Editing a minibinder against the copper chaperone CopZ

The target was CopZ from Bacillales: MNETLKVQGMSCGHCVNAVESSVGGLQGVSSVKVDLEKGEVAVEYDTSKTSLDKIQETIEDQGYDVV

The starting design was an 82-residue minibinder: SPRGIINAKVDEIEAKVRELMEALKDEKDKKGASRQVMKELNARLSALAHFLVGNGFSKSLVDEIDIARNQAMAAEISAFFQ

Computed backbone of the complex, before any changes:
Amino acid sequence: MNETLKVQGMSCGHCVNAVESSVGGLQGVSSVKVDLEKGEVAVEYDTSKTSLDKIQETIEDQGYDVV
Amino acid sequence: SPRGIINAKVDEIEAKVRELMEALKDEKDKKGASRQVMKELNARLSALAHFLVGNGFSKSLVDEIDIARNQAMAAEISAFFQ
């Protein structure tokens, strides 16, 4: 499954690392790409192992807002 | 030294973040409190990094310290609100 999330609050060098590490660490996530200029996080994941809600929750736990 | 200056300014940010952690220690919504503290940390570190680079500090050095200190502080915040 491929989804692109709109994420607010990502304005810094550390946020790419934080989002990619946390979301990429989830079971079932195979790809995470952060686009700081667009405020987007593109994810590829296995719907039998995780969900879009879990991915959104993980990003929000890092202190960013998924719109 | 440049590294010493950057670390001292991050220490000041961490102290303010720890004050916020203590202020929120009794909140029932632990996840919400942790997210609020993370937002404060992220905002303060981003502003510091931008300021330092704009004043001639090495972007690679600022980024190195910023990434490491954010990661360490994020772990501390997560543990505090468990």

The site on CopZ had two parts. One was an acidic helix end bearing Glu57, Glu60, Asp61 and Gln62, followed by the loop residues Gly63, Tyr64 and Asp65. The other ran from Ser11 and Cys12 in a loop into a helix bearing His14, Asn17 and Ala18. The binder's second helix reached both parts, while its third lay against target His14 and Asn17.

All structures and binding outcomes here were computed, not measured. Each step made one edit to the best design so far, which I call the template.

The first step, Met38 to Thr in the second helix, was predicted to be very harmful to binding. Methionine had rested against target Gln62, and with threonine no reliable complex emerged. A short, branched side chain may have replaced the long, flexible one poorly.

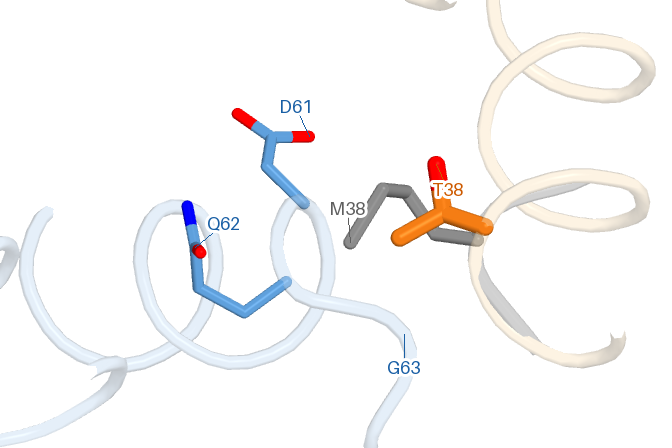
Met38 to Thr near target Gln62, with the old side chain gray, the new one orange and target residues blue. These views use one predicted model apiece and draw its polar contacts as dashes; only those that persist from model to model count as bonds in the text.

In the Arg35 to Lys variant, predicted recognition of CopZ was far poorer. This second-helix arginine had lain against target Glu60 and Asp61 and formed salt bridges with both. Lysine kept the charge but left the docking uncertain, suggesting that arginine's reach or broad guanidinium group mattered.

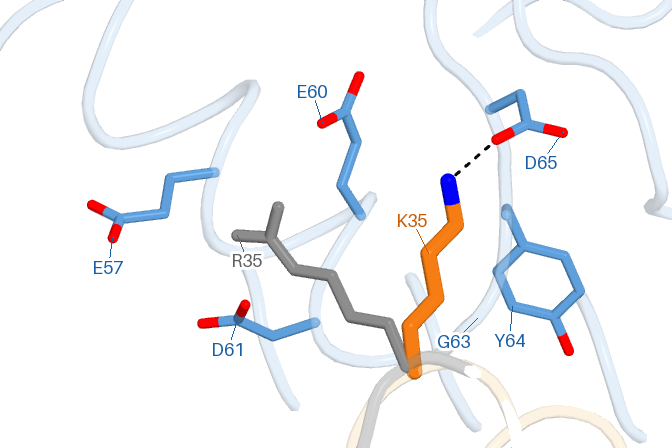
Arg35 to Lys, with target Glu60 and Asp61.

Once Asp66 to Trp was introduced in the third helix, the modelled interaction weakened. Tryptophan touched target His14 and Ala18 but lacked aspartate's hydrogen bond to His14. Binder Asp63 picked up such a bond, while binder Asn42 lost its own, along with its packing against target Tyr64, and binder Ile67 left His14. The bulky ring probably disturbed its neighbours.

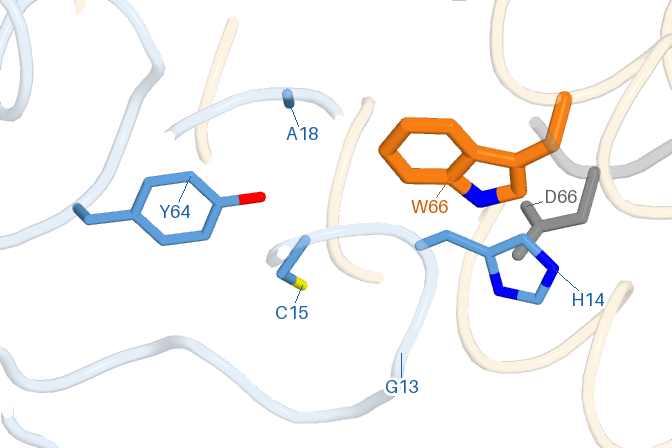
Asp66 to Trp, with target His14 and Ala18.

With Lys39 to Gln, the binder was expected to rank far below the template. From the second helix, lysine had touched target Gly63 and paired with Asp65. Neutral glutamine cannot form that salt bridge, which may explain why the variant could not be placed with confidence.

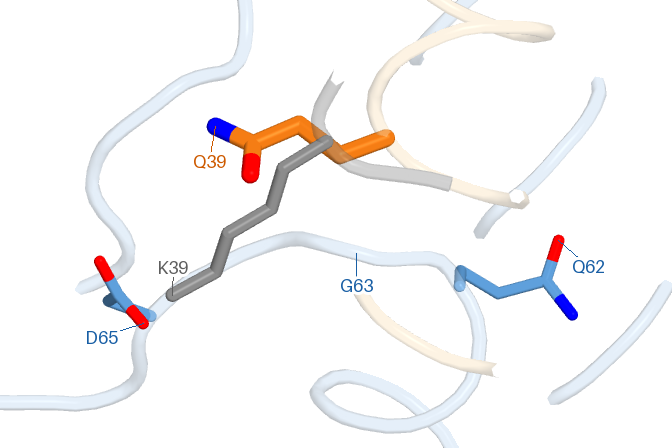
Lys39 to Gln, with target Gly63 and Asp65.

The computed verdict on Met38 to Asn was much worse binding. No dependable arrangement replaced the one in which methionine met target Gln62. Like threonine, asparagine is shorter, more polar and less suited to a helix, and any of these could have contributed.

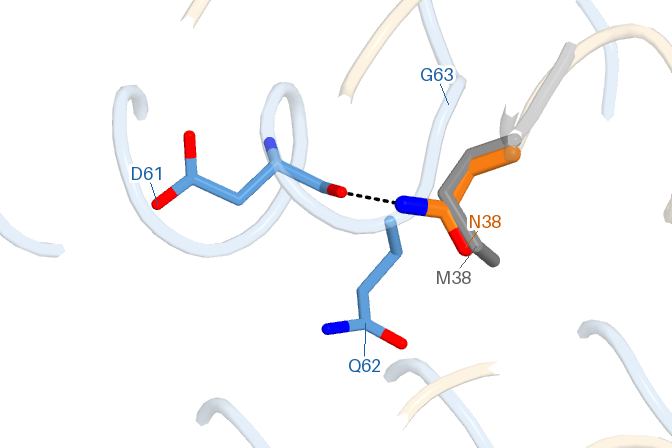
Met38 to Asn, with target Asp61, Gln62 and Gly63.

By the model's reckoning, the Lys31 to Arg variant was a stronger binder than the template. This second-helix position kept its salt bridges to target Glu57 and Asp61 and added packing against Glu57, so arginine seemed to offer more surface with the same charge. The edit was carried forward.

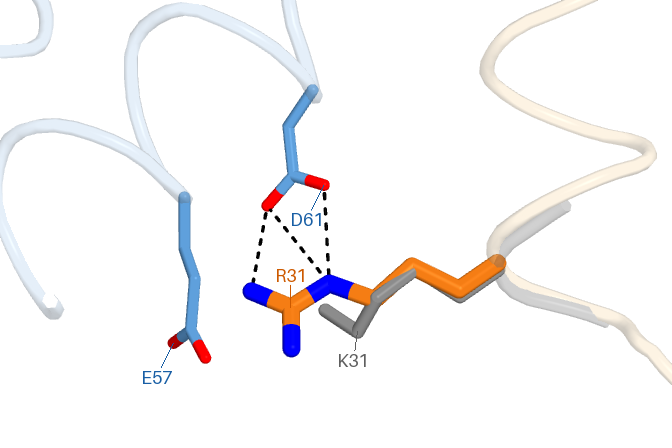
Lys31 to Arg, with target Glu57 and Asp61.

For predicted binding, Asn42 to Tyr in the second helix was very damaging. In this template, asparagine hydrogen-bonded to target His14, Tyr64 and the Gln62 backbone, and also leaned on Tyr64. Tyrosine gave no trustworthy complex, perhaps because its ring was too large for that polar niche.

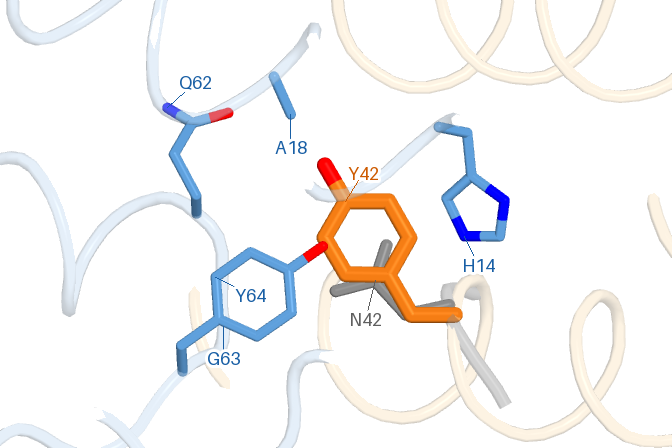
Asn42 to Tyr, with target His14, Gln62 and Tyr64.

When Met38 to Thr was tried on the Arg31 template, modelled recognition was poorer. Threonine kept contact with target Gln62 and added Gly63, but binder Asn42 lost its hydrogen bond to target His14. Simply touching Gln62 was apparently not enough, and methionine may also have helped seat the helix.

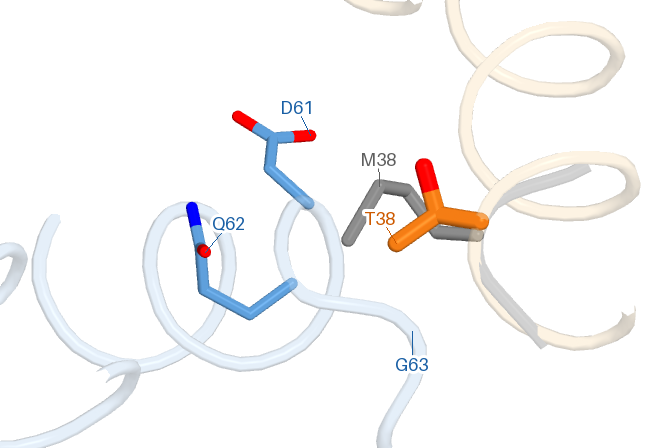
Met38 to Thr, with target Gln62 and Gly63.

Once Arg31 to Tyr was made, the predicted interaction weakened sharply. Arginine had paired with target Glu57 and Asp61, whereas the tyrosine variant found no convincing fit. Since lysine had also made those salt bridges, the missing positive charge was the likely cause.

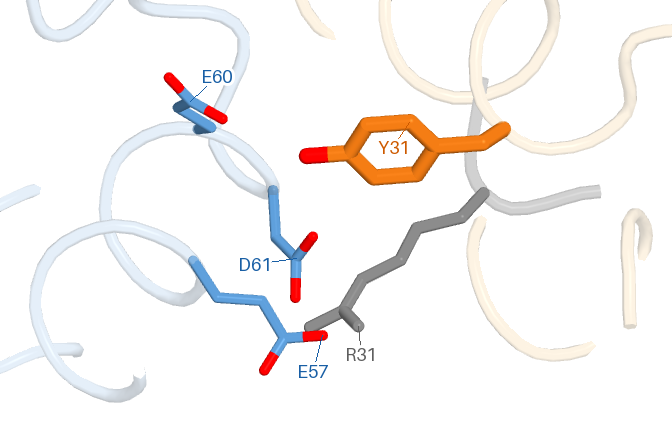
Arg31 to Tyr, with target Glu57 and Asp61.

With Arg35 to Asn, the design fell far below the template in predicted binding. Its position on CopZ became uncertain, presumably because asparagine had neither the length nor the charge to replace the salt bridges to target Glu60 and Asp61.

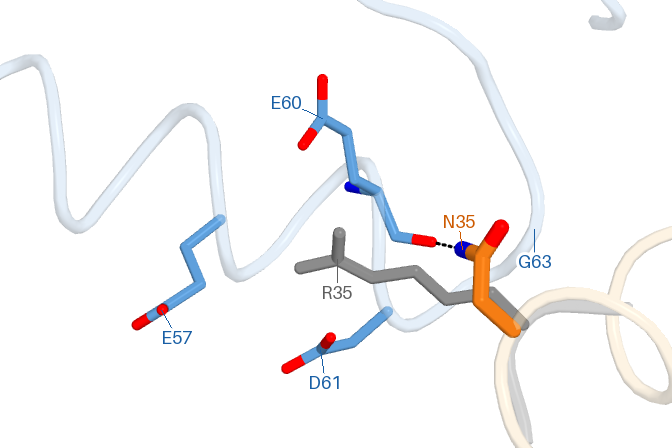
Arg35 to Asn, with target Glu60 and Asp61.

For Asn42 to Asp, the modelled verdict was greatly worsened binding, with no credible bound structure. Aspartate is about the size of asparagine, but it cannot donate a hydrogen bond to the backbone of target Gln62, and it brings negative charge toward an acidic surface. Either could have been responsible.

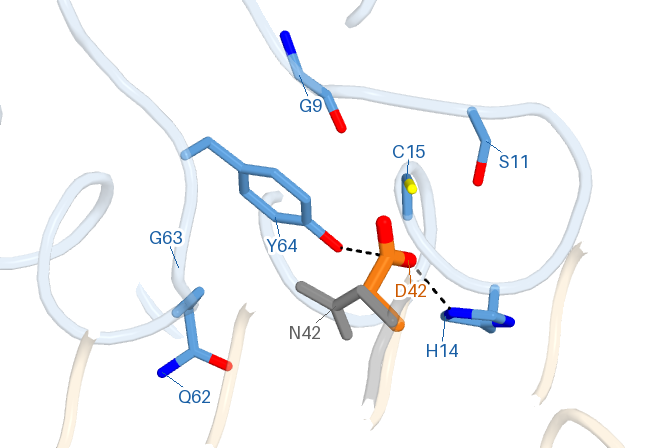
Asn42 to Asp, with target His14, Gln62 and Tyr64.

The model judged the Arg35 to Tyr variant a much weaker binder than the template and could not dock it reliably. A large neutral ring apparently could not stand in for arginine at target Glu60 and Asp61, just as lysine and asparagine could not.

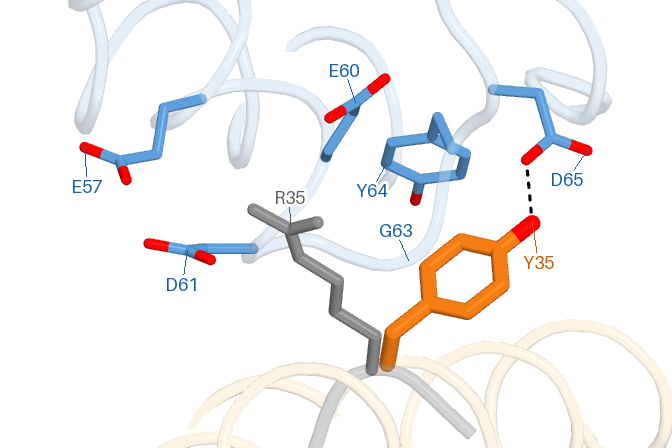
Arg35 to Tyr, with target Glu60 and Asp61.

Ser46 to Asp in the second helix was inconsequential for predicted binding. Serine had only grazed target Ser11, Cys12 and His14, while aspartate hydrogen-bonded to Ser11 and sat against Cys12. The cost of stripping water from a carboxylate may have cancelled the gain. The template kept serine.

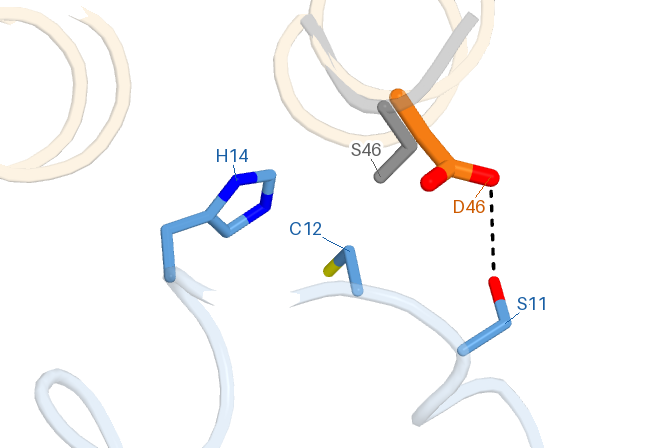
Ser46 to Asp, with target Ser11, Cys12 and His14.

In the Ala74 to Arg variant, computed recognition of CopZ was better. Alanine, in the third helix, had made no lasting contact, but arginine lay against target Ala18 and hydrogen-bonded to Tyr64 and the Gln62 backbone. Binder Asn42 traded its bond to target His14 for one to the Gly63 backbone, binder Asn70 gained one to the His14 backbone, and binder Ile67 lost touch with His14. Arginine's reach probably helped by engaging both parts of the site. It joined the template.

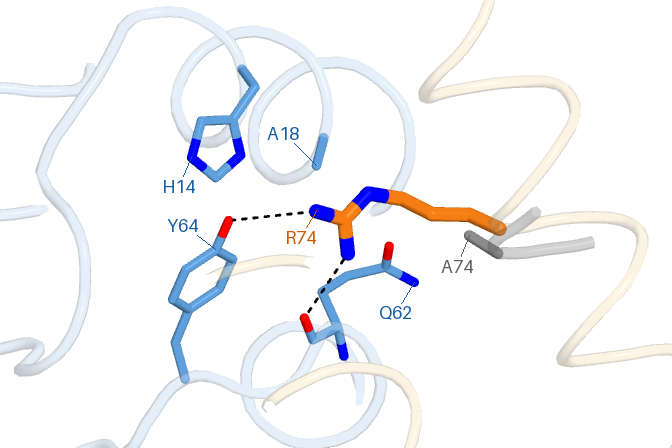
Ala74 to Arg, with target Ala18, Gln62 and Tyr64.

Once Asn42 to Gln was introduced, the modelled interaction weakened greatly. Glutamine hydrogen-bonded to target Ser11, His14 and Tyr64 but gave up the bonds to the Gln62 and Gly63 backbone. Binder Asn70 also lost its backbone bond to target His14, although binder Ile67 regained contact there. One extra methylene seemed to carry the amide past its best partners.

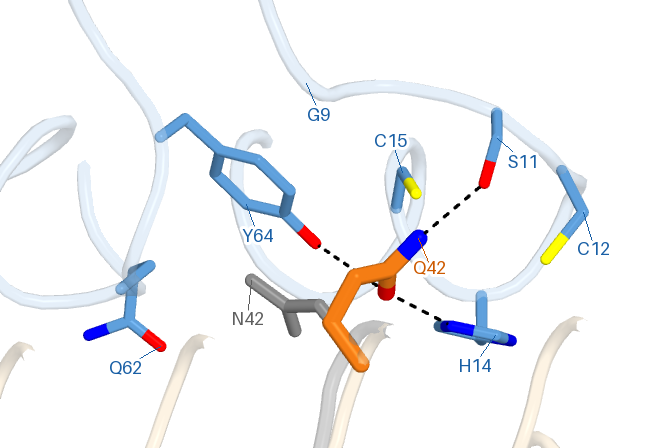
Asn42 to Gln, with target Ser11, His14 and Tyr64.

With Asn42 to Arg, the binder was predicted to rank far below the template, and no clear binding mode appeared. The long, charged side chain probably could not fit where asparagine had bonded to target Gln62, Gly63 and Tyr64.

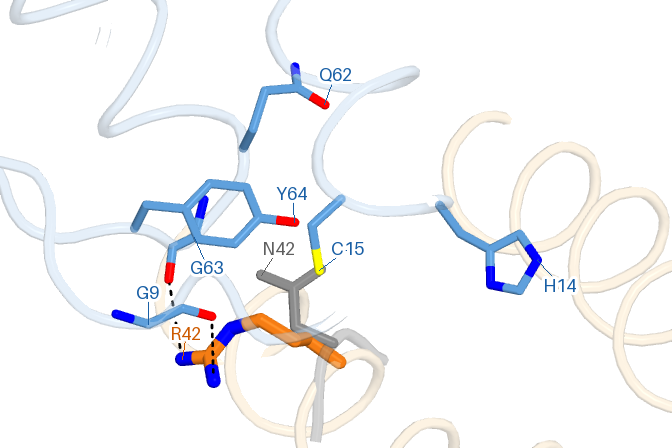
Asn42 to Arg, with target Gln62, Gly63 and Tyr64.

The computed verdict on Asp66 to Leu was improved binding. In this template aspartate touched target His14 without a hydrogen bond, and leucine kept that contact. Binder His50 now met target Cys12, binder Ile67 returned to His14, and binder Arg74 added a bond to the side chain of target Gln62. A helix-friendly nonpolar residue, smaller than tryptophan, may have let its neighbours settle. The edit was kept.

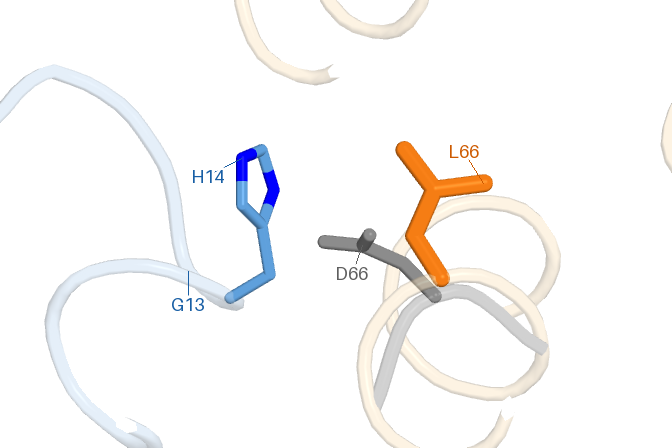
Asp66 to Leu, with target Gly13 and His14.

By the model's estimate, Asn42 to Tyr on the Leu66 template gave a far weaker binder. Tyrosine pressed against target Gly9, Gly63 and Tyr64 and kept the Gly63 backbone bond, but lost the bonds to Gln62 and Tyr64. Binder Ala49 and His50 came away from target Cys12, as though the ring had propped the interface open.

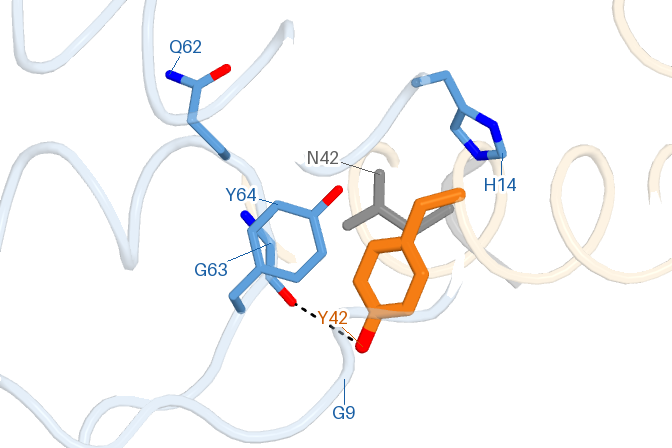
Asn42 to Tyr, with target Gly9, Gly63 and Tyr64.

The best design combined Lys31 to Arg, Ala74 to Arg and Asp66 to Leu, and was predicted to bind far better than the start, with a confidently modelled interface: SPRGIINAKVDEIEAKVRELMEALKDEKDKRGASRQVMKELNARLSALAHFLVGNGFSKSLVDEILIARNQAMRAEISAFFQ

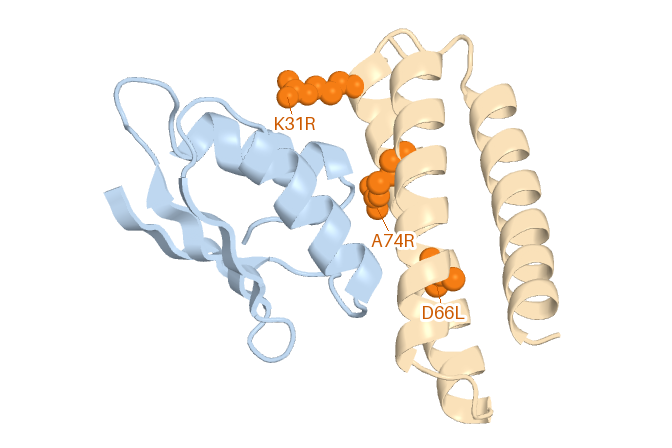
The final complex, with CopZ pale blue, the binder pale orange and the side chains changed from the start as orange spheres.

Against this target, the predictions favored a row of positive binder residues facing the acidic patch: arginine at 31 and 35, and lysine at 39. Beside them they preferred methionine at 38 and asparagine at 42, whose compact amide bonded to the target backbone and Tyr64. On the third helix they favored a medium-sized nonpolar residue at 66 against target His14, and a long hydrogen-bond donor at 74 reaching target Gln62. Binder position 46 accepted either serine or aspartate.

The predictions disfavored neutralizing the positive row, lysine at 35, short polar residues at 38, tryptophan at 66, and every tested change of size or charge at 42. New contacts alone did not ensure better predicted binding, particularly when they came at the expense of existing hydrogen bonds.